# Tuning a nanobody against a BTB domain

The target is a BTB domain-containing protein from Cellia, possibly just one domain of the full protein. The site combines an exposed β-strand with neighbouring loops and helices, and the binder is a 126-residue nanobody.

Target sequence: MCKGFHSLQRDGQMVDVTIAAGGKIFKAHKLVLSVCSPYFQKIFLEHPSQHPILFMTDVNSHHMAGLLDFMYSGQVNVKYEDLPNFLKVAEALQVKGLHGEVGSLPVRTRRR

Starting nanobody: EVQLVESGGGLVQPGGSLRLSCAASGRTSKIKLMAWFRQAPGQEREFVAGIGSSGDHTLYADSVRGRFTNSRDNSKNTLYLQMNSLRAEDTAVYYCAAHTKKLFVVLFEAENFQYWGQGTLVTVSS

A model of the two together, with the target as the first chain:
Amino acid sequence: MCKGFHSLQRDGQMVDVTIAAGGKIFKAHKLVLSVCSPYFQKIFLEHPSQHPILFMTDVNSHHMAGLLDFMYSGQVNVKYEDLPNFLKVAEALQVKGLHGEVGSLPVRTRRR
Amino acid sequence: EVQLVESGGGLVQPGGSLRLSCAASGRTSKIKLMAWFRQAPGQEREFVAGIGSSGDHTLYADSVRGRFTNSRDNSKNTLYLQMNSLRAEDTAVYYCAAHTKKLFVVLFEAENFQYWGQGTLVTVSS
């Protein structure tokens, strides 16, 4: 992923999707989410809105932030005790690059 | 068997205020999201404001941001919409809607809400 996309996301520039999760609001780019997640891609292709607003059920804000960091930068720091739940959410959202990196210890995860 | 009843609509002058209420009854524990939609004559229903079941945060359409406040009283199973600085363009029938399906991601579009109130008319006119 081009590193410039992460800066745009963090600054809220050129964003075209709003995500509510765990009491926080995140803004992102549909293209980045679609490339990184077939789950999001299907939603955006089936519901072609200029700026869709999504509510994430049962996803806390920490996990959503971590997934966005991973999708934009290819890496995320996850505490050992949170890793199983983080990966469960990543799997539910079909986030590419997290399936083969499950470990038994606190790890830093890199997206390829 | 979720039932939603809106109230608080009426006639108000431009710049005025109204507070809408939506009382939820029945199997309210099924409710995951609540939202306000509105429909002007000849228009499709449009999203106005949304709120999670715990009342944790609210989302607003750009046309009402800063003027409308969405809130929820969980002890009364009641959703409120405080509407300030009303404009003629706000004239519509306002609907309360509830999403009860167990979906991982919910779009705030009318088709994703399973229960609807009958609506309450808000008329903003000089």
């Amino acid at each position: 992923m081009c590193k410039g996309f992460h800066s745009l996301q963090r600054d809220g520039q050129m964003v075209d999707v709003t995500i509510a999760a765990g009491g926080k609001i995140f803004k992102a780019h549909k293209l980045v989410l679609s490339v990184c997640s077939p789950y999001f891609q299907k939603i955006f292709l089936e519901h072609p809105s200029q700026h869709p607003i999504l509510f994430m059920t049962d996803v806390n804000s920490h996990h959503m932030a971590g997934l966005l960091d991973f999708m934009y930068s290819g890496q995320v720091n996850v505490k050992y005790e949170d890793l199983p739940n983080f990966l469960k959410v990543a799997e539910a959202l079909q986030v590419k690059g997290l399936h083969g990196e499950v470990g038994s210890l606190p790890v830093r995860t890199r997206r390829r | 068997e979720v039932q939603l009843v809106e109230s608080g609509g009426g006639l108000v002058q431009p710049g005025g205020s109204l507070r809408l209420s939506c009382a939820a009854s029945g199997r309210t524990s099924k409710i995951k999201l609540m939202a306000w939609f509105r429909q002007a004559p000849g228009q499709e229903r449009e999203f106005v404001a949304g709120i999670g079941s715990s009342g944790d945060h609210t989302l607003y359409a750009d046309s009402v941001r800063g003027r409308f406040t969405n809130s929820r009283d969980n002890s009364k199973n009641t959703l409120y919409l405080q509407m300030n600085s009303l404009r003629a363009e706000d004239t519509a029938v306002y609907y309360c809607a509830a999403h009860t399906k167990k979906l991982f991601v919910v779009l705030f579009e009318a088709e994703n809400f399973q229960y609807w109130g009958q609506g309450t008319l808000v008329t903003v006119s000089s």

Numbering is sequential along each chain rather than following an antibody scheme. All structures here are computed, and every effect comes from a prediction model's interface score, with nothing measured.

At the start, the nanobody's CDR3 runs along target residues I53 to T57, making backbone hydrogen bonds, while CDR1, CDR2 and one framework residue touch the adjoining surface. Each variant is compared with the template, meaning the best design so far. Mutations are always in the nanobody.

## 1. H57Y

H57 in CDR2 rests against target A20, G23 and F55 and hydrogen-bonds to the G23 backbone. With tyrosine, the modelled interface is essentially unchanged, so the template stays. Y57 keeps all three packing partners but loses the hydrogen bond, suggesting that another ring can do the job without it.

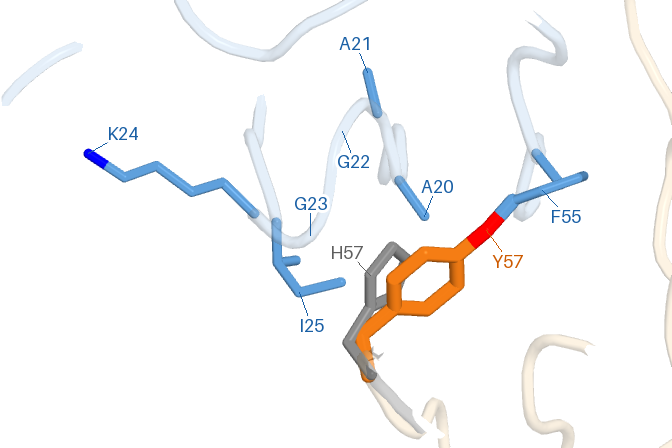
H57Y near target A20, G23 and F55, with the old side chain in gray, the new one in orange and target residues in blue. Only one of the repeated predictions is pictured each time, with dashes for its possible hydrogen bonds; the description keeps to bonds found in a majority of the models.

## 2. V106R

V106 in CDR3 pairs its backbone with that of target F55. Arginine is predicted to destabilize the complex severely and is dropped. No reliable pose emerges, so there are no new contacts to inspect. Plausibly, a long, charged side chain suits this paired stretch much less than a hydrophobic, β-branched one that favors strand geometry.

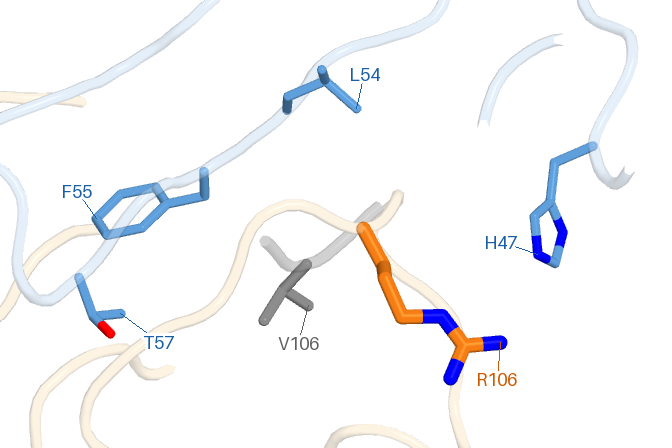
V106R with target H47, L54, F55 and T57.

## 3. F108M

F108 in CDR3 makes a backbone hydrogen bond with target I53 and lies against I53 and F55. The modelled interface improves greatly with methionine, and this variant becomes the template.

M108 keeps both interactions with I53 but leaves F55. Elsewhere, binder F104 trades target Y39 for D58, binder L107 trades I43 for P52, and binder L59 loses I25. A flexible side chain may let the loop settle more comfortably, although the contacts alone do not explain so large a gain.

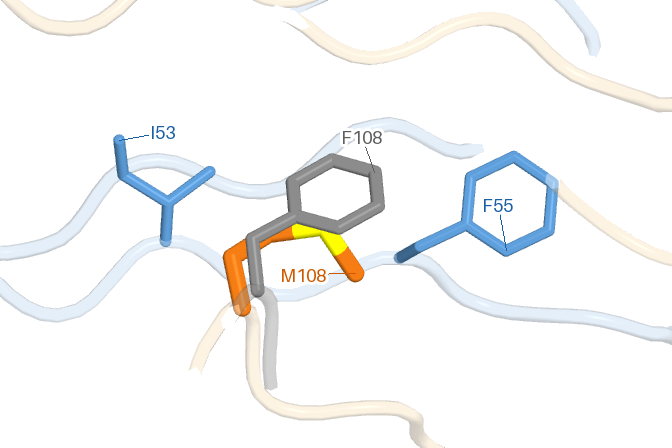
F108M beside target I53 and F55.

## 4. L107F

L107 in CDR3 touches target H47, P52 and L54. The phenylalanine variant is inferior by the score, and leucine stays. F107 retains those partners and also reaches I43 and F44, so extra contacts are no guarantee of a better fit. The ring may be too bulky to sit here without straining the loop.

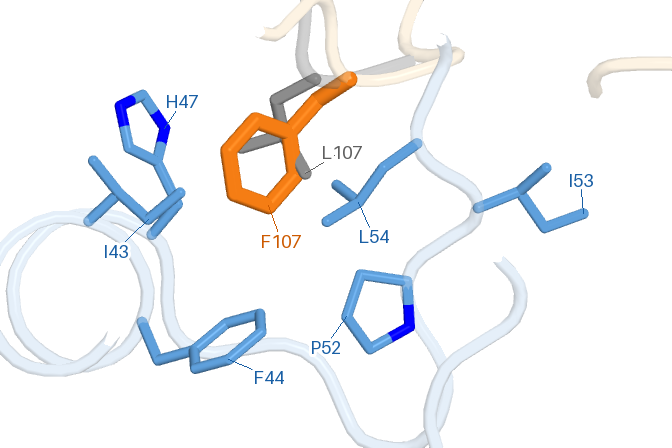
L107F among target I43, F44, H47, P52 and L54.

## 5. L103I/E111P

In CDR3, L103 hydrogen-bonds through its backbone to target T57, and E111 hydrogen-bonds to target H47. Together, the mutations are expected neither to help nor to hurt, and neither is kept.

I103 preserves the backbone bond, P111 has no consistent target contact, and binder F104 loses target D58. The bond from E111 looks dispensable, though the two mutations could be offsetting each other.

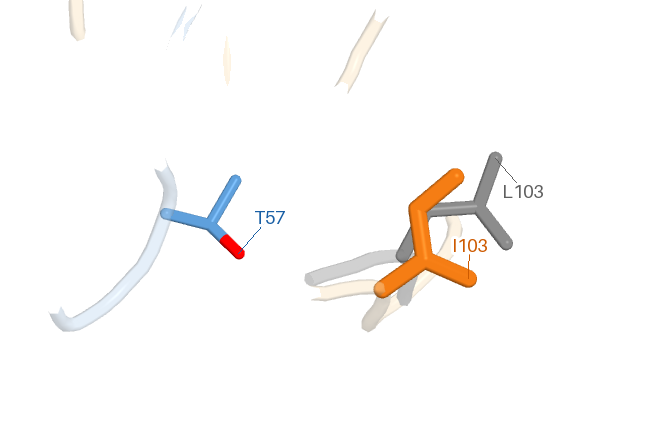
L103I next to target T57.

## 6. L33F

L33 in CDR1 sits against target F55. With phenylalanine in its place, the modelled interface deteriorates, so the template is retained. F33 touches the same residue, and the contacts offer no explanation for the loss. Putting one aromatic ring beside another evidently brings no automatic benefit.

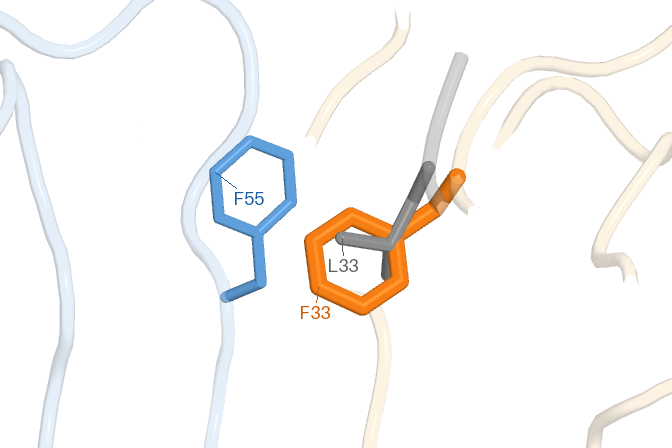
L33F beside target F55.

## 7. D56L

D56 in CDR2 only grazes target G23. Leucine scores about level with the template and is not adopted. It is just as peripheral as aspartate, so the added hydrophobic surface probably has nothing to bury itself against.

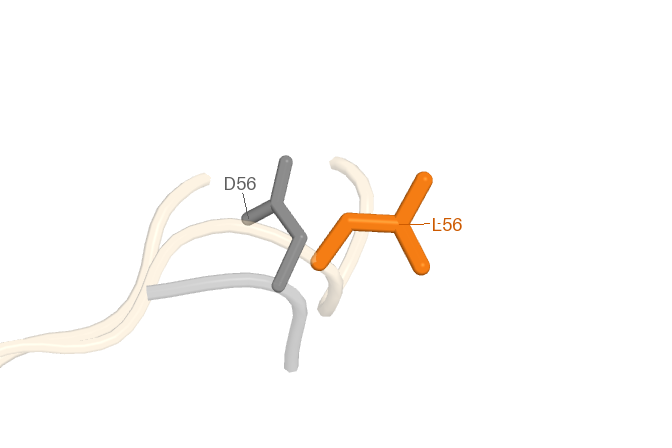
D56L, with no target residue close enough to be drawn.

## 8. D56S

The same aspartate, at the fringe of target G23, now becomes serine. The modelled interface hardly changes, and D56 remains. Serine also makes only glancing contact. With acidic, hydrophobic and small polar residues performing alike, this position seems to contribute little.

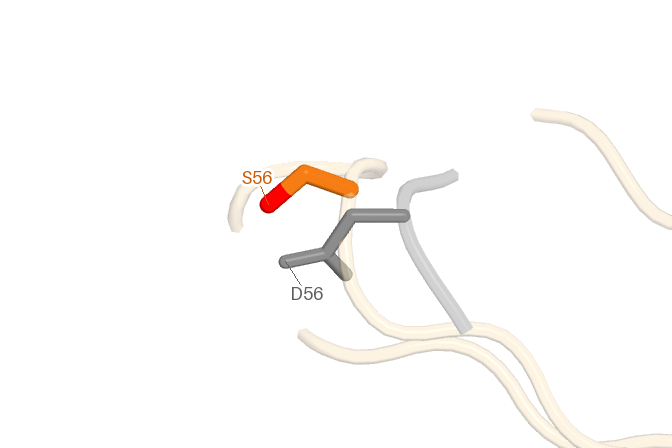
D56S, with no target residue near enough to appear.

## 9. L33D

Here L33, the CDR1 neighbour of target F55, becomes aspartate. This is expected to hurt badly, and the mutation is discarded.

D33 still touches F55, while binder L59 gains target T18 and I25 and binder M108 gains F55. However, binder F104 loses its D58 contact and one hydrogen bond to T57. The likely problem is that a carboxylate gives up water to sit against a nonpolar ring, with no countercharge in return.

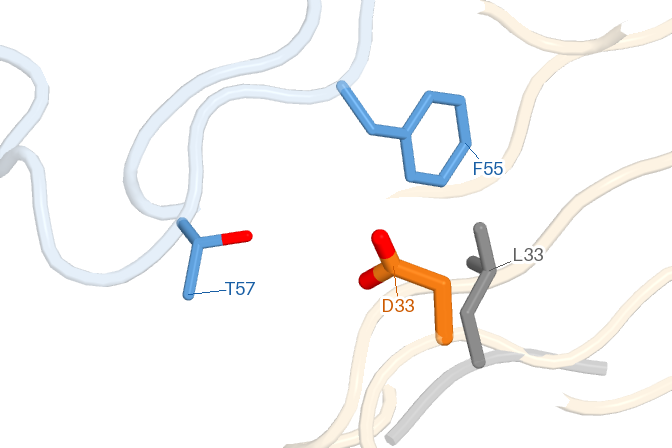
L33D near target F55 and T57.

## 10. G52F/F104E/L107I/M108T

G52 in CDR2 just brushes target F55. In CDR3, F104 makes backbone bonds to target T57 and contacts D58, V59, A92 and L93; L107 touches H47, P52 and L54; and M108 pairs with I53. The combination is far inferior by the score, and none of it carries forward.

The pose shifts. F52 presses against target A20, A21 and F55 through T57, I107 adds I43, and T108 adds F55. E104 keeps its backbone bonds but loses all its packing. A new salt bridge from binder K32 to target D58 does not rescue the variant. Charge beside a hydrophobic patch and crowding at position 52 are both plausible causes, but four simultaneous mutations prevent assigning blame.

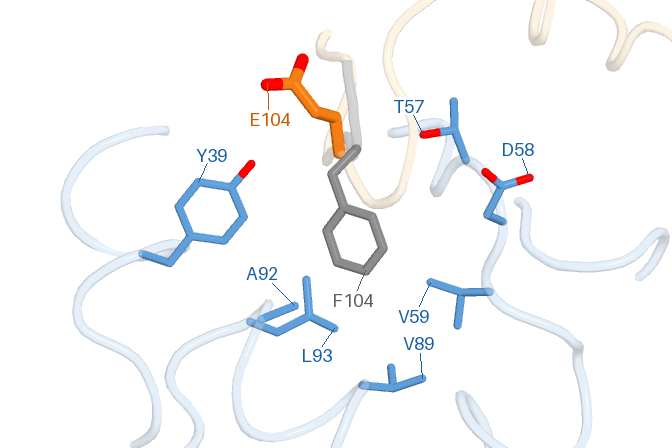
F104E with target T57, D58, V59, A92 and L93.

## 11. F104M/L107V

The template's F104 covers target D58, V59, A92 and L93, while L107 meets H47, P52 and L54. This pair of mutations is predicted to stabilize the complex, giving a new template.

M104 retains the backbone bonds to T57 and all its packing except D58. V107 keeps H47 and L54 but releases P52. Slimmer hydrophobic side chains may fit more easily along the strand, consistent with variant 4, though neither mutation is tested alone.

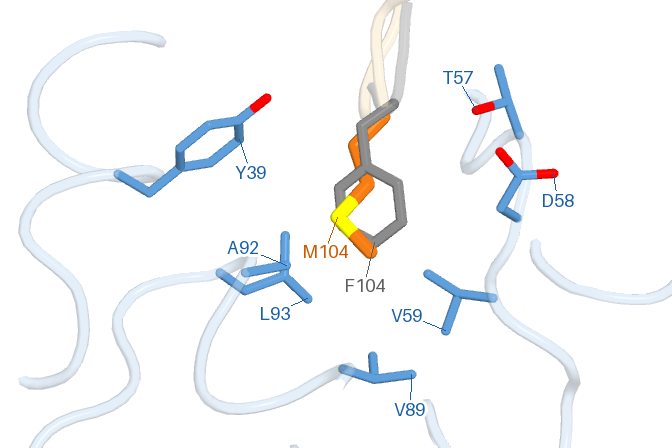
F104M with target T57, V59, A92 and L93.

## 12. L33F/L103A/M104I/V106I

Beforehand, L33 touches target F55, L103 and M104 make backbone bonds to T57, and V106 pairs with F55. M104 also contacts V59, A92 and L93. The variant is superior by the score, and all four mutations enter the template.

F33 still meets F55, and the backbone bonds all survive. I104 exchanges A92 for Y39, while I106 adds side-chain packing against F55 and T57. Two β-branched isoleucines could support the strand while filling space beside it, but the credit belongs to the set. L33F was unfavorable alone in variant 6, so it may either depend on its new neighbours or be a cost they outweigh.

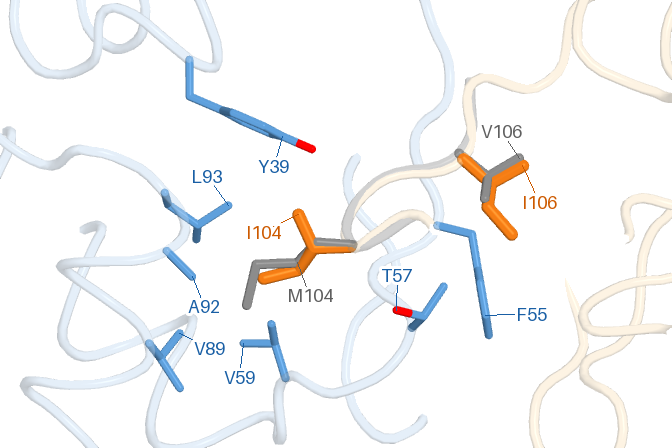
M104I and V106I with target Y39, F55, T57, V59 and L93.

## 13. F33S/I104F

F33 lies against target F55, and I104 contacts Y39, V59 and L93 alongside its backbone bonds to T57. The modelled interface deteriorates sharply, leaving the template in place.

S33 still touches F55, and F104 adds D58 and A92. Elsewhere, binder M108 gains F55, binder E109 loses its packing on H47, and binder R65 approaches the similarly charged target K27. Since earlier templates accommodate F104, I suspect the loss of hydrophobic cover at position 33. That fits variant 9, but it is not isolated here.

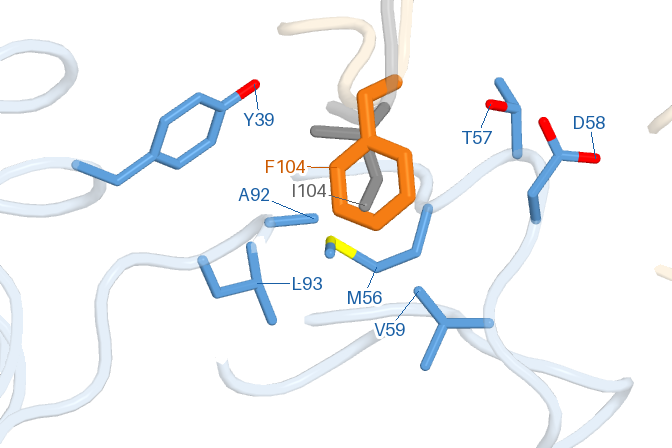
I104F among target Y39, D58, V59, A92 and L93.

## 14. N112Q

N112 in CDR3 has only marginal contact with target H47. Glutamine has no appreciable predicted effect and is not retained. Q112 remains at the edge, where one extra methylene probably matters little. Binder I104 trades Y39 and V59 for A92, and binder H57 leaves F55, apparently without net cost.

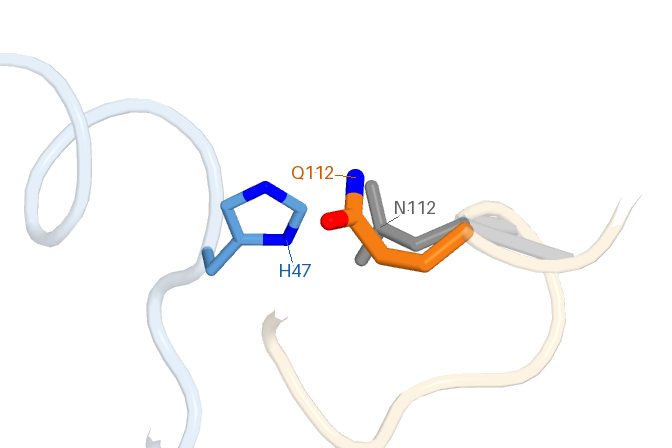
N112Q near target H47.

## 15. I104W

I104 nestles against target Y39, V59 and L93. Tryptophan is comparable by the score, so isoleucine stays. W104 keeps the backbone bonds to T57 and the V59 contact, but swaps Y39 and L93 for D58 and A92. This patch seems open enough to accept a large ring without rewarding it.

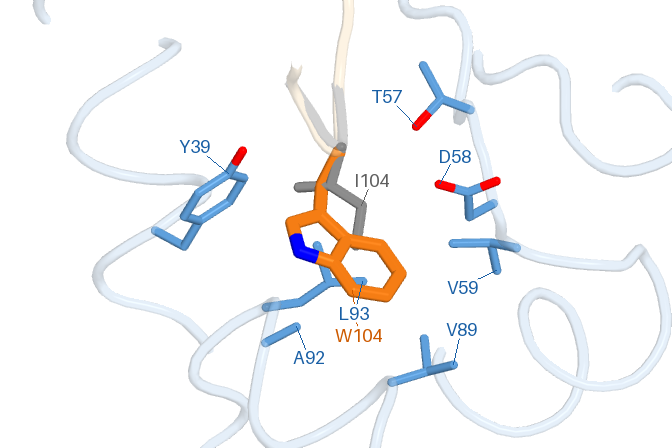
I104W with target Y39, D58, V59, A92 and L93.

## 16. G52A

G52 in CDR2 is barely within reach of target F55. Alanine leaves the predicted stability about where it was, and the template is unchanged. The new methyl group contacts F55 while binder H57 loses its own contact there, so one may simply replace the other.

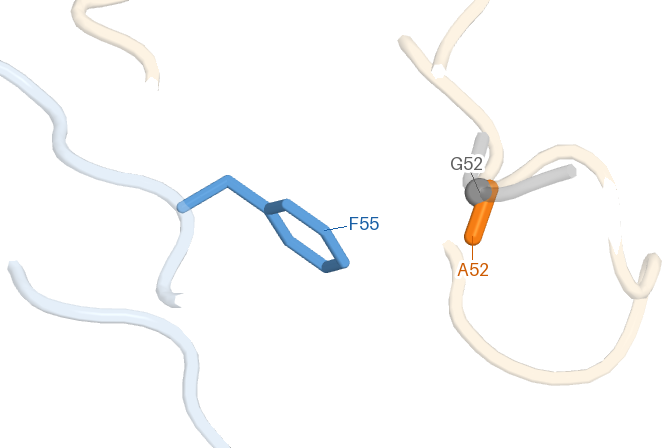
G52A beside target F55.

## What this target wants from a binder

The best design is variant 12, which carries L33F/L103A/F104I/V106I/L107V/F108M relative to the start. It is far superior to the starting nanobody by the score, and its interface is predicted with confidence.

Final nanobody: EVQLVESGGGLVQPGGSLRLSCAASGRTSKIKFMAWFRQAPGQEREFVAGIGSSGDHTLYADSVRGRFTNSRDNSKNTLYLQMNSLRAEDTAVYYCAAHTKKAIVIVMEAENFQYWGQGTLVTVSS

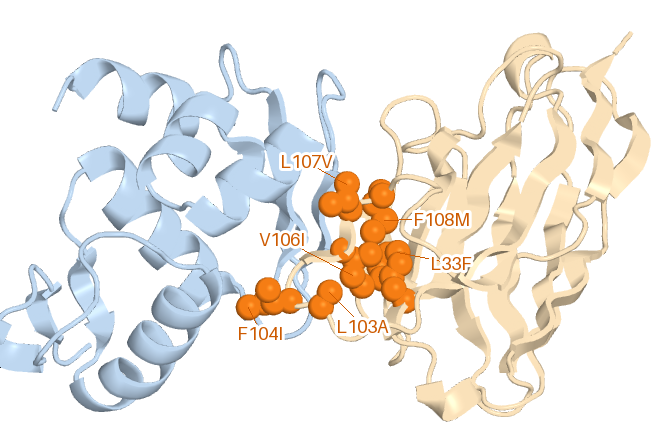
The whole final complex, with the target in pale blue, the binder in pale orange and side chains that differ from the start as orange spheres.

The predictions favor a CDR3 that lies along the target's strand, with binder positions 103, 104, 106 and 108 making backbone bonds to target T57, F55 and I53. The side chains at 104 to 108 are best kept hydrophobic. Position 104 accommodates several sizes near target V59 and L93, and V105, never varied, contacts target Y39, I43, L54 and M56. Valine or isoleucine suits 106, compact valine at 107 accompanies the best designs, and methionine at 108 gives the clearest single gain.

Around target F55, the models favor leucine or, in the final context, phenylalanine at binder position 33, with a small residue at 52. Binder F47 and L59 supply further packing on target I53. Binder E109 and E111 hydrogen-bond to target H47, though their benefit is unestablished, and positions 56 and 112 look permissive.

The predictions argue against aspartate at 33, arginine at 106 and phenylalanine at 107. Serine at 33, phenylalanine at 52 and glutamate at 104 are also suspect, although each appears only alongside other mutations.